Recognition of Cas2 by a minibinder

The surface covered by this 81-residue minibinder combined a largely polar helix, a methionine on a strand, and hydrophobic loop residues, including those at the end of the chain. It belonged to the bacterial CRISPR-associated endoribonuclease Cas2. All structures and binding outcomes here were predicted by computer, and none was measured.

Target sequence: MQYSGYRLLWLQVLFDLPVVNKEQRKRASDFRNNLLDLGFSMAQFSVYMRHCKGREEAETFIKKIEKYMPDQGTVHMLVITDKQYESIKTFYCGTKSRLKSPDQLLLF

Starting binder sequence: GSSHELVPLKIGGEIYKVKLSGFVEEGPNFVIFAVKDKNGKERSFDLSWEEFKEVIEQAKENKDKVSDKIIELLEEVLASQ

Predicted complex (target, then binder):
């Protein structure tokens, strides 16, 4: 397989789906699992990211996600460069309620 | 037995065989329950707090396949509701 010398891109998917009833929760779960099947990883709550080998691959995955788009809620997709990804500023804005989140984020 | 055995969980009327190795993330009125499938791939479920409680009870029914520490951690999340 030939490496083309492309710059890595990141496809970021952000969503807010309704989860009030059982059917809505199943649809949200199905959407998350579809992203995981496509090679995405959860970066933070309802934010999923995947490395892409240039724009063609990013567009391919965008089209795949569009096929499984939920019928309710909001989905944003953003393509950024690896350089932009490295420039992401991350702040852990702590309160007592945020401190509980680390216990839920630890693997069991 | 193996501590990484598959546990059958009934979620939304379907039965999923999963390894209880993953995480829980709290939303306002629900939880994201992430575990592993038989191939070690992450599976994620959006659960009401009531559904999460039911998952914990099912895990407790499979104590031969689930460590007490895992049950304790899941119960701590439920208690934080």
């Amino acid at each position: 397989m030939q490496y083309s010398g492309y710059r890595l891109l990141w496809l970021q998917v952000l969503f807010d789906l309704p989860v009030v009833n059982k059917e809505q929760r199943k649809r949200a779960s199905d959407f998350r699992n579809n992203l995981l099947d496509l090679g995405f990883s959860m970066a933070q709550f309802s934010v999923y990211m995947r490395h892409c080998k240039g724009r063609e691959e990013a567009e391919t995955f965008i089209k795949k996600i569009e096929k499984y788009m939920p019928d309710q809620g909001t989905v944003h997709m953003l393509v950024i460069t690896d350089k932009q990804y490295e420039s992401i500023k991350t702040f852990y804005c702590g309160t007592k309620s945020r401190l509980k989140s680390p216990d839920q984020l630890l693997l069991f | 037995g193996s501590s990484h055995e598959l546990v059958p969980l009934k979620i939304g009327g379907e039965i999923y065989k999963v390894k209880l190795s993953g995480f829980v993330e709290e939303g306002p009125n629900f939880v994201i329950f992430a575990v592993k499938d038989k191939n070690g791939k992450e599976r994620s479920f959006d659960l009401s707090w009531e559904e999460f409680k039911e998952v914990i009870e099912q895990a407790k029914e499979n104590k031969d396949k689930v460590s007490d520490k895992i049950i304790e951690l899941l119960e701590e999340v439920l208690a934080s509701q």

At the start, the binder's fifth strand ran along the target helix from R25 to D37, with binder D46 hydrogen-bonded to target S29 and salt-bridged to target R32. Binder F23 lay against target M42 and L105, binder E25, F30 and I32 gathered around target F45, and binder L20 and I70 met target F108. Each round changed the binder, starting from the running best, and changes were carried forward only when predicted binding improved.

Round 1. S48Q, in the loop after the fifth strand, was predicted to bind worse than the starting design. The serine had rested against target R25, and the variant could not be placed reliably. The longer glutamine may have been hard to accommodate beside that arginine, which also formed a salt bridge with binder E51.

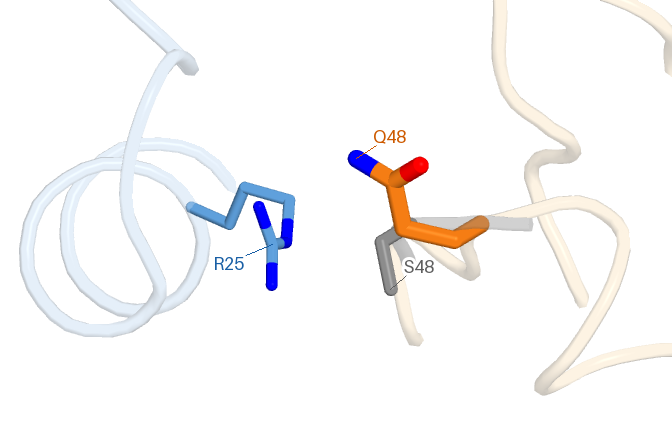
S48Q is shown with the old side chain in gray, the new one in orange and target R25 in blue. These views use one predicted model apiece and draw its polar contacts as dashes; only those that persist from model to model count as bonds in the text.

Round 2. A34F in the fourth strand and S44Y in the fifth left predicted binding essentially unchanged. Position 34 had no steady target contact in either form. The tyrosine kept the serine's contact with target R32 and backbone hydrogen bond to N33, and also reached L36 and M42. However, the binder shifted, and its E42, D46 and I70 lost their packing against target L36, R32 and F108, respectively. Gains and losses may have cancelled.

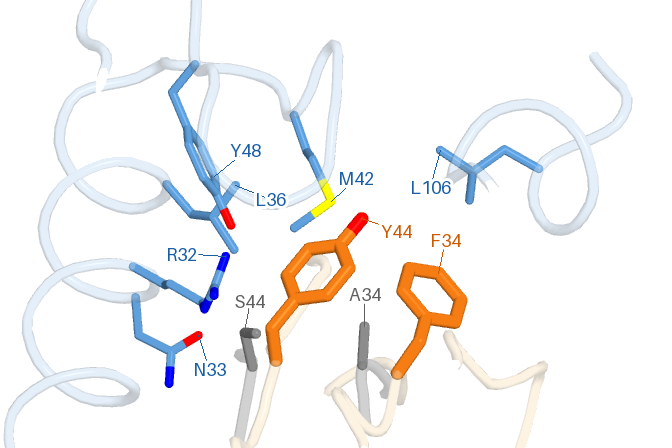
S44Y and A34F are shown with target R32, N33, L36 and M42.

Round 3. With G12N in a loop and S44P in the fifth strand, the design came out about level in the prediction. The asparagine only grazed target K22 and K26. The proline retained the contact with target R32 and the backbone hydrogen bond to N33, and added packing against N33 and L36, while binder R43 lost touch with N33.

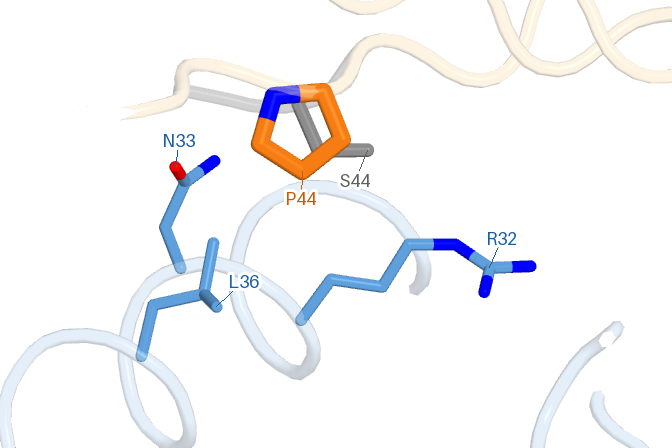
S44P is shown beside target R32, N33 and L36.

Round 4. V77Y, in the second helix, reduced predicted binding. The valine had made no lasting contact with the target, and no dependable arrangement emerged for the variant, so the contacts did not explain the loss.

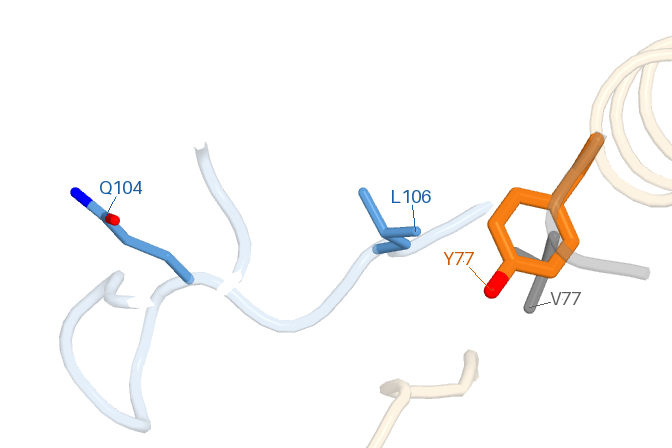
V77Y appears with target Q104 and L106.

Round 5. I70M and S80T, both in the second helix, made little difference to predicted binding. Binder I70 had touched target F108, whereas binder S80 had no regular partner. The variant's placement was uncertain, leaving it unclear whether methionine took over the isoleucine's hydrophobic contact.

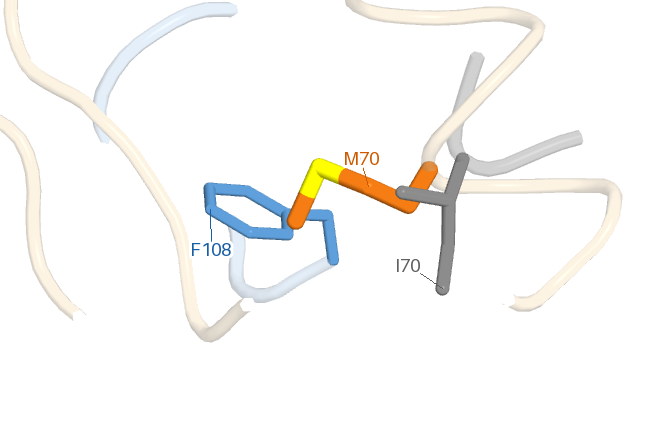
I70M is shown near target F108, with the variant laid onto the earlier design's pose.

Round 6. After E42Y in the fifth strand and S80E in the second helix, the modelled interaction got weaker. Binder E42 had leaned on target L36, while position 80 had no steady contact. Tyrosine might seem a better neighbor for leucine, but there was no trustworthy structure to inspect, and the effects of the two changes could not be separated.

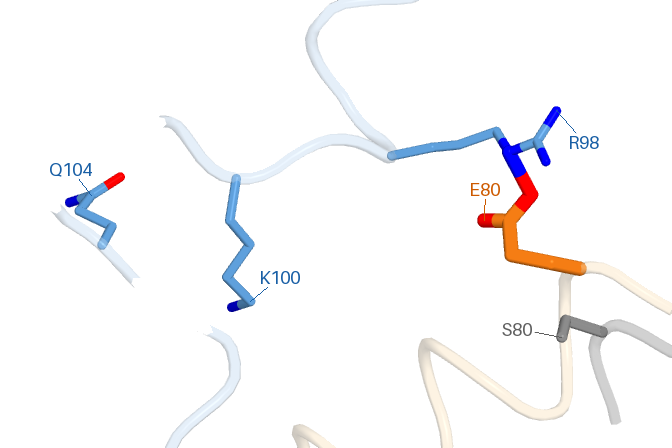
S80E is shown with target R98, K100 and Q104.

Round 7. I32Y, in the fourth strand, came out behind in the prediction. The isoleucine had nestled against target R32 and F45, and the variant had no well-defined position on the target. A large ring with a polar hydroxyl may have fitted poorly in a space that accepted an aliphatic side chain.

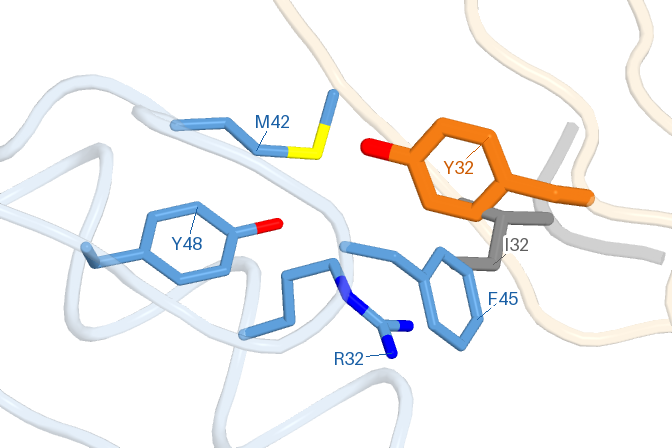
I32Y is shown among target R32, M42, F45 and Y48.

Round 8. Predicted binding was weaker with the loop change L20V. The leucine had reached the ring of target F108. Valine is also hydrophobic but is shorter and branches nearer the backbone, so it may have fallen short of that ring, although the modelled complex was too uncertain to tell.

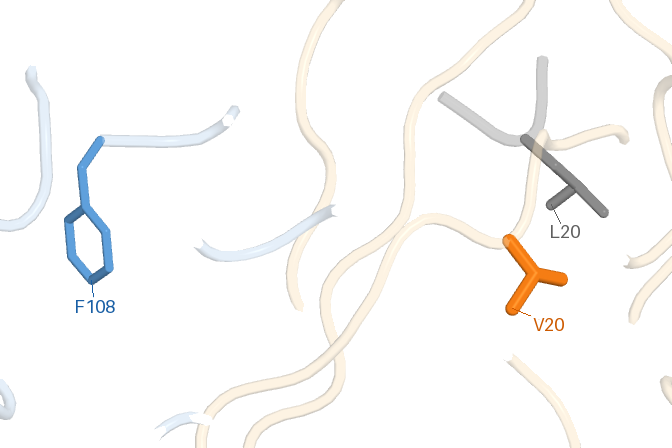
L20V appears beside target F108.

Round 9. G27Y, in the loop between the third and fourth strands, was predicted to bind worse. The glycine had only brushed target F45, and the tyrosine could not be located with confidence. The loop perhaps needed glycine's backbone freedom or lacked room for a ring. The starting design was still the running best.

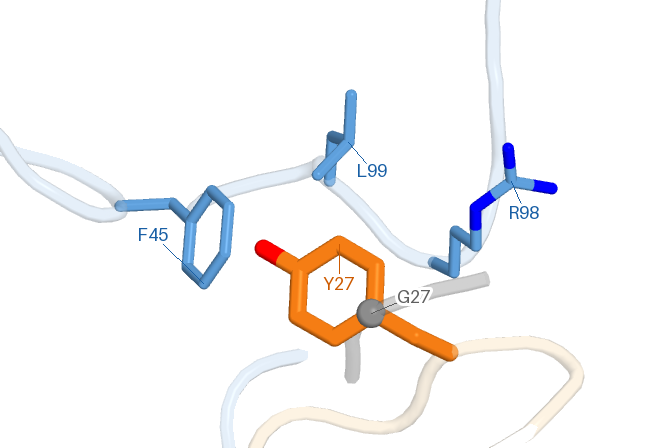
G27Y is shown with target F45, R98 and L99.

Round 10. I32L, in the fourth strand, improved predicted binding and gave a new running best. Leucine preserved the contacts with target R32 and F45 and extended them to M42. It has the same atoms as isoleucine but branches farther from the backbone. Together with the tyrosine result, this suggested that the site rewarded a suitable aliphatic shape more than added bulk.

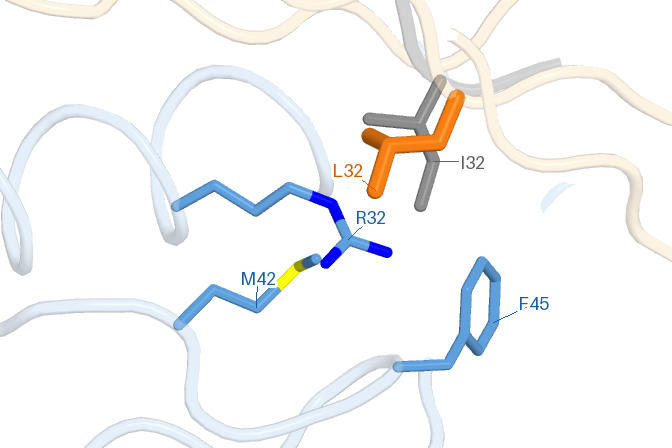
I32L is shown among target R32, M42 and F45.

Round 11. F23Q in the third strand and L47A in the fifth weakened the modelled interaction. Binder F23 had covered target M42 and L105, while binder L47 had scarcely met target R25. The variant yielded no reliable structure. Putting an amide against a hydrophobic patch was a plausible cost, but trimming the leucine could also have unsettled the binder itself.

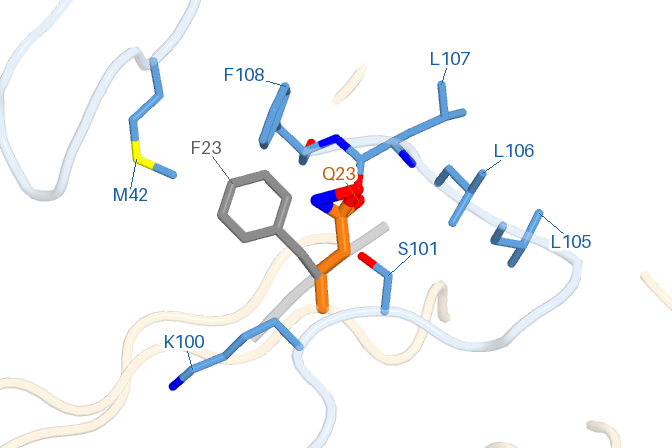
F23Q is shown with target M42, L105 and neighboring residues.

Round 12. E25Y in the third strand and I70L in the second helix were predicted to bind about as well as the running best. Tyrosine met target F45 as glutamate had, and leucine replaced isoleucine against target F108, while binder S48 lost contact with target R25. Neither new side chain gained a partner, which may explain the even result.

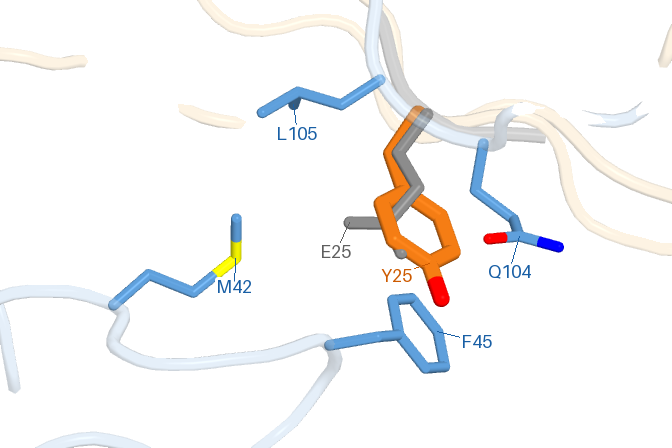
E25Y appears with target M42, F45, Q104 and L105.

Round 13. Predicted binding was reduced by R43Q, in the fifth strand. The arginine had lain against target N33, which the shorter glutamine hardly reached, and binder S48 lost its contact with target R25. Since the arginine had formed no salt bridge with the target, its value may have been its reach along the helix surface.

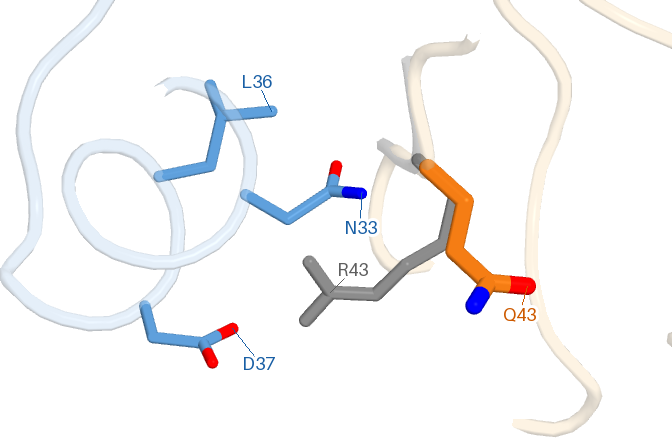
R43Q is shown beside target N33, L36 and D37.

Round 14. The loop change G12F came out ahead in the prediction and joined I32L in the running best. Glycine had only skimmed target K22, whereas phenylalanine lay across K22, R25 and K26. Lysine and arginine carry long hydrocarbon stems beneath their charged tips, and these probably offered the ring a surface that asparagine had failed to use in round 3. The gain came even though binder D46 lost its packing against target R32.

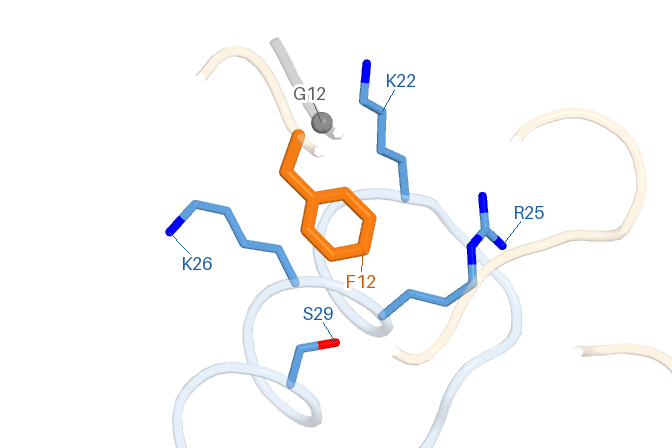
G12F is shown with target K22, R25, K26 and S29.

Round 15. F30E, in the loop before the fourth strand, left predicted binding about the same and was not adopted. Glutamate touched target V19 and F45 as phenylalanine had, suggesting that a ring was dispensable there. The binder moved, its D46 regaining close packing with target R32 as its S44 lost it.

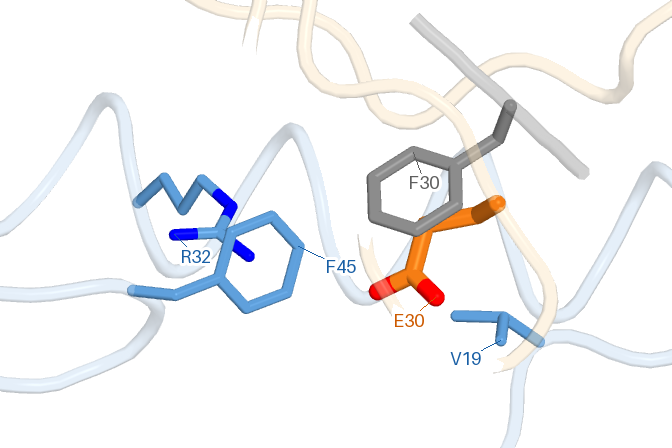
F30E appears with target V19, R32 and F45.

Round 16. The loop reversal F12G, combined with E25S in the third strand, gave weaker predicted binding. The ring's coverage of target K22, R25 and K26 shrank to a faint touch on K22. Binder E25 had by then been contacting target F45 and L105; serine kept L105, lost F45 and hydrogen-bonded to the backbone of target Q104. Binder F23 gained contacts with target L105 and L107. Round 14 made the missing ring a likely cause, leaving the serine's own effect unknown.

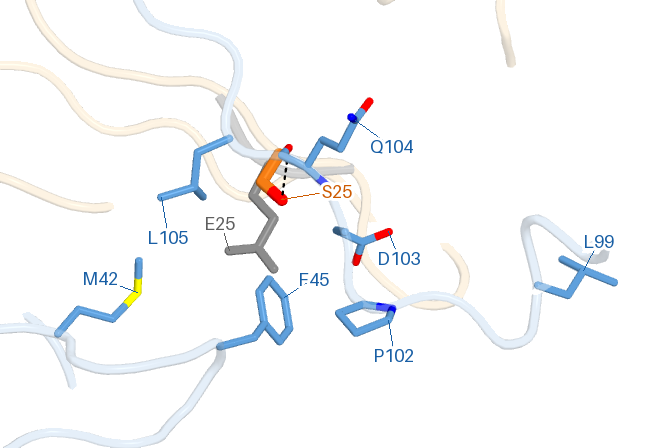
E25S is shown with target M42, F45, Q104 and L105.

Round 17. With E25I in the third strand and F30E in the nearby loop, the modelled interaction got stronger, and both changes entered the running best. Isoleucine contacted target M42 and F45, where glutamate had met F45 and L105, and binder E30 maintained the contacts with target V19 and F45. Binder D46 gained packing against target R32 and a hydrogen bond to the backbone of S29. Because F30E alone had been neutral, the comparison pointed to E25I, at least alongside E30. Its branched hydrocarbon probably suited the M42 and F45 patch, which neither tyrosine nor serine had spanned.

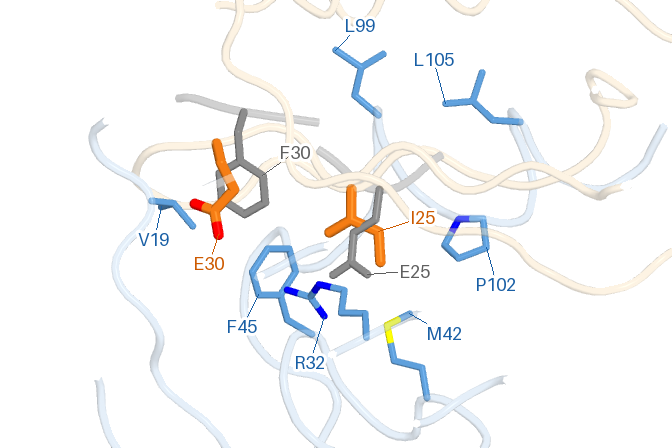
E25I and F30E are shown with target V19, R32, M42, F45 and L105.

Round 18. S44V, in the fifth strand, had no clear effect on predicted binding and was not kept. Valine held the backbone hydrogen bond to target N33 but lost the contact with R32, and binder I70 parted from target F108. That hydrogen bond had also survived tyrosine and proline, which may explain the position's tolerance.

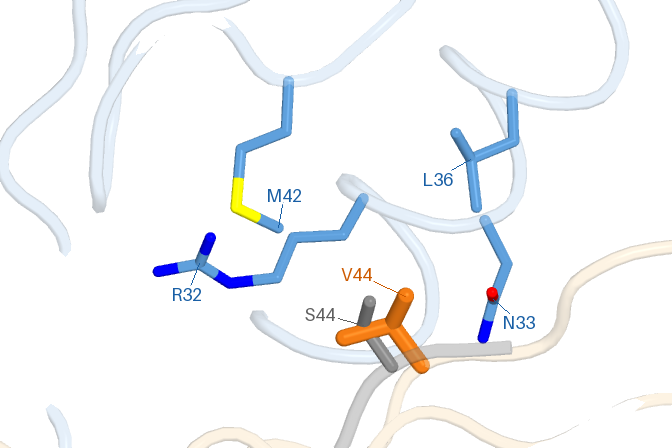
S44V appears beside target R32, N33, L36 and M42.

Round 19. The loop change E30L, paired with K41N in the fifth strand, came out behind in the prediction. Leucine kept target V19 but lost F45, and asparagine gave up the lysine's by then marginal contacts with target L36 and D37. The binder shifted: its E26 reached target F45, but its F23, I25 and E42 left target M42, F45 and L36, respectively. This wider loss of packing probably mattered, though neither change could be singled out.

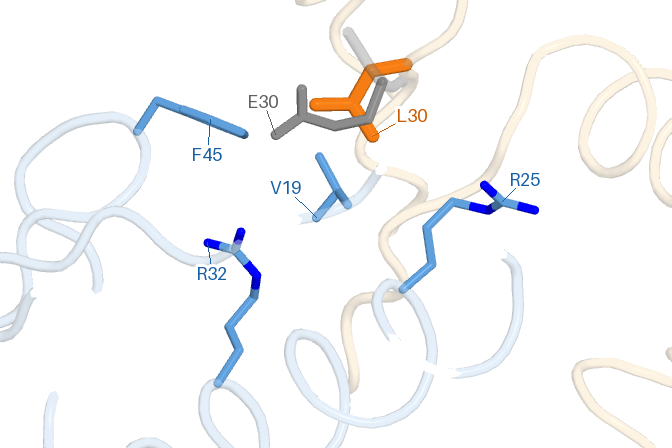
E30L is shown with target V19, R25, R32 and F45.

The best design overall was that of round 17. It carried G12F, E25I, F30E and I32L, and was predicted to bind far better than the start, with a confidently modelled interface.

Final binder sequence: GSSHELVPLKIFGEIYKVKLSGFVIEGPNEVLFAVKDKNGKERSFDLSWEEFKEVIEQAKENKDKVSDKIIELLEEVLASQ

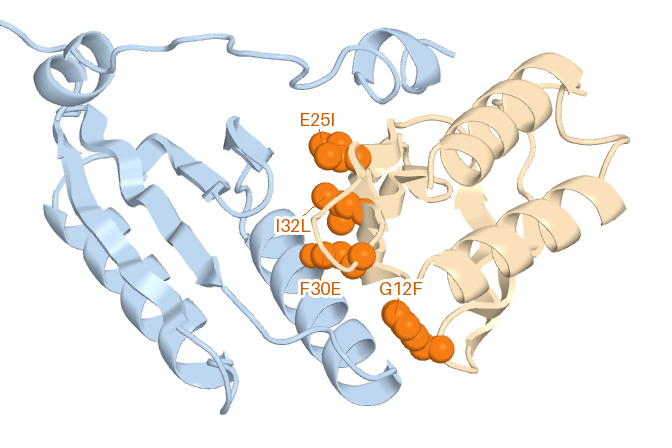
The final complex is shown with the target in pale blue, the binder in pale orange and the side chains that differ from the start as orange spheres.

The predictions favored well-shaped hydrophobic side chains over target M42 and F45: leucine at binder position 32 and isoleucine at 25, beside the retained F23. They also favored phenylalanine at binder position 12, across target K22, R25 and K26. Polar contacts lined the same helix, with binder D46 bonded to target S29 and R32, binder E51 paired with target R25, and the backbone at binder position 44 bonded to target N33. Near the end of the target chain, binder S21 and I70 met F108, and binder E26 and S80 engaged K100.

Binder position 44 accepted varied side chains, and position 30 took either phenylalanine or glutamate. The predictions disfavored tyrosine at binder positions 27, 32 and 77, glutamine in place of R43 or S48, and valine in place of L20. Designs carrying F23Q, E42Y or E30L also fell behind, though each included a second change. Overall, the favored binder covered the target's nonpolar surface, including the stems of its basic residues, while keeping its polar contacts along the helix.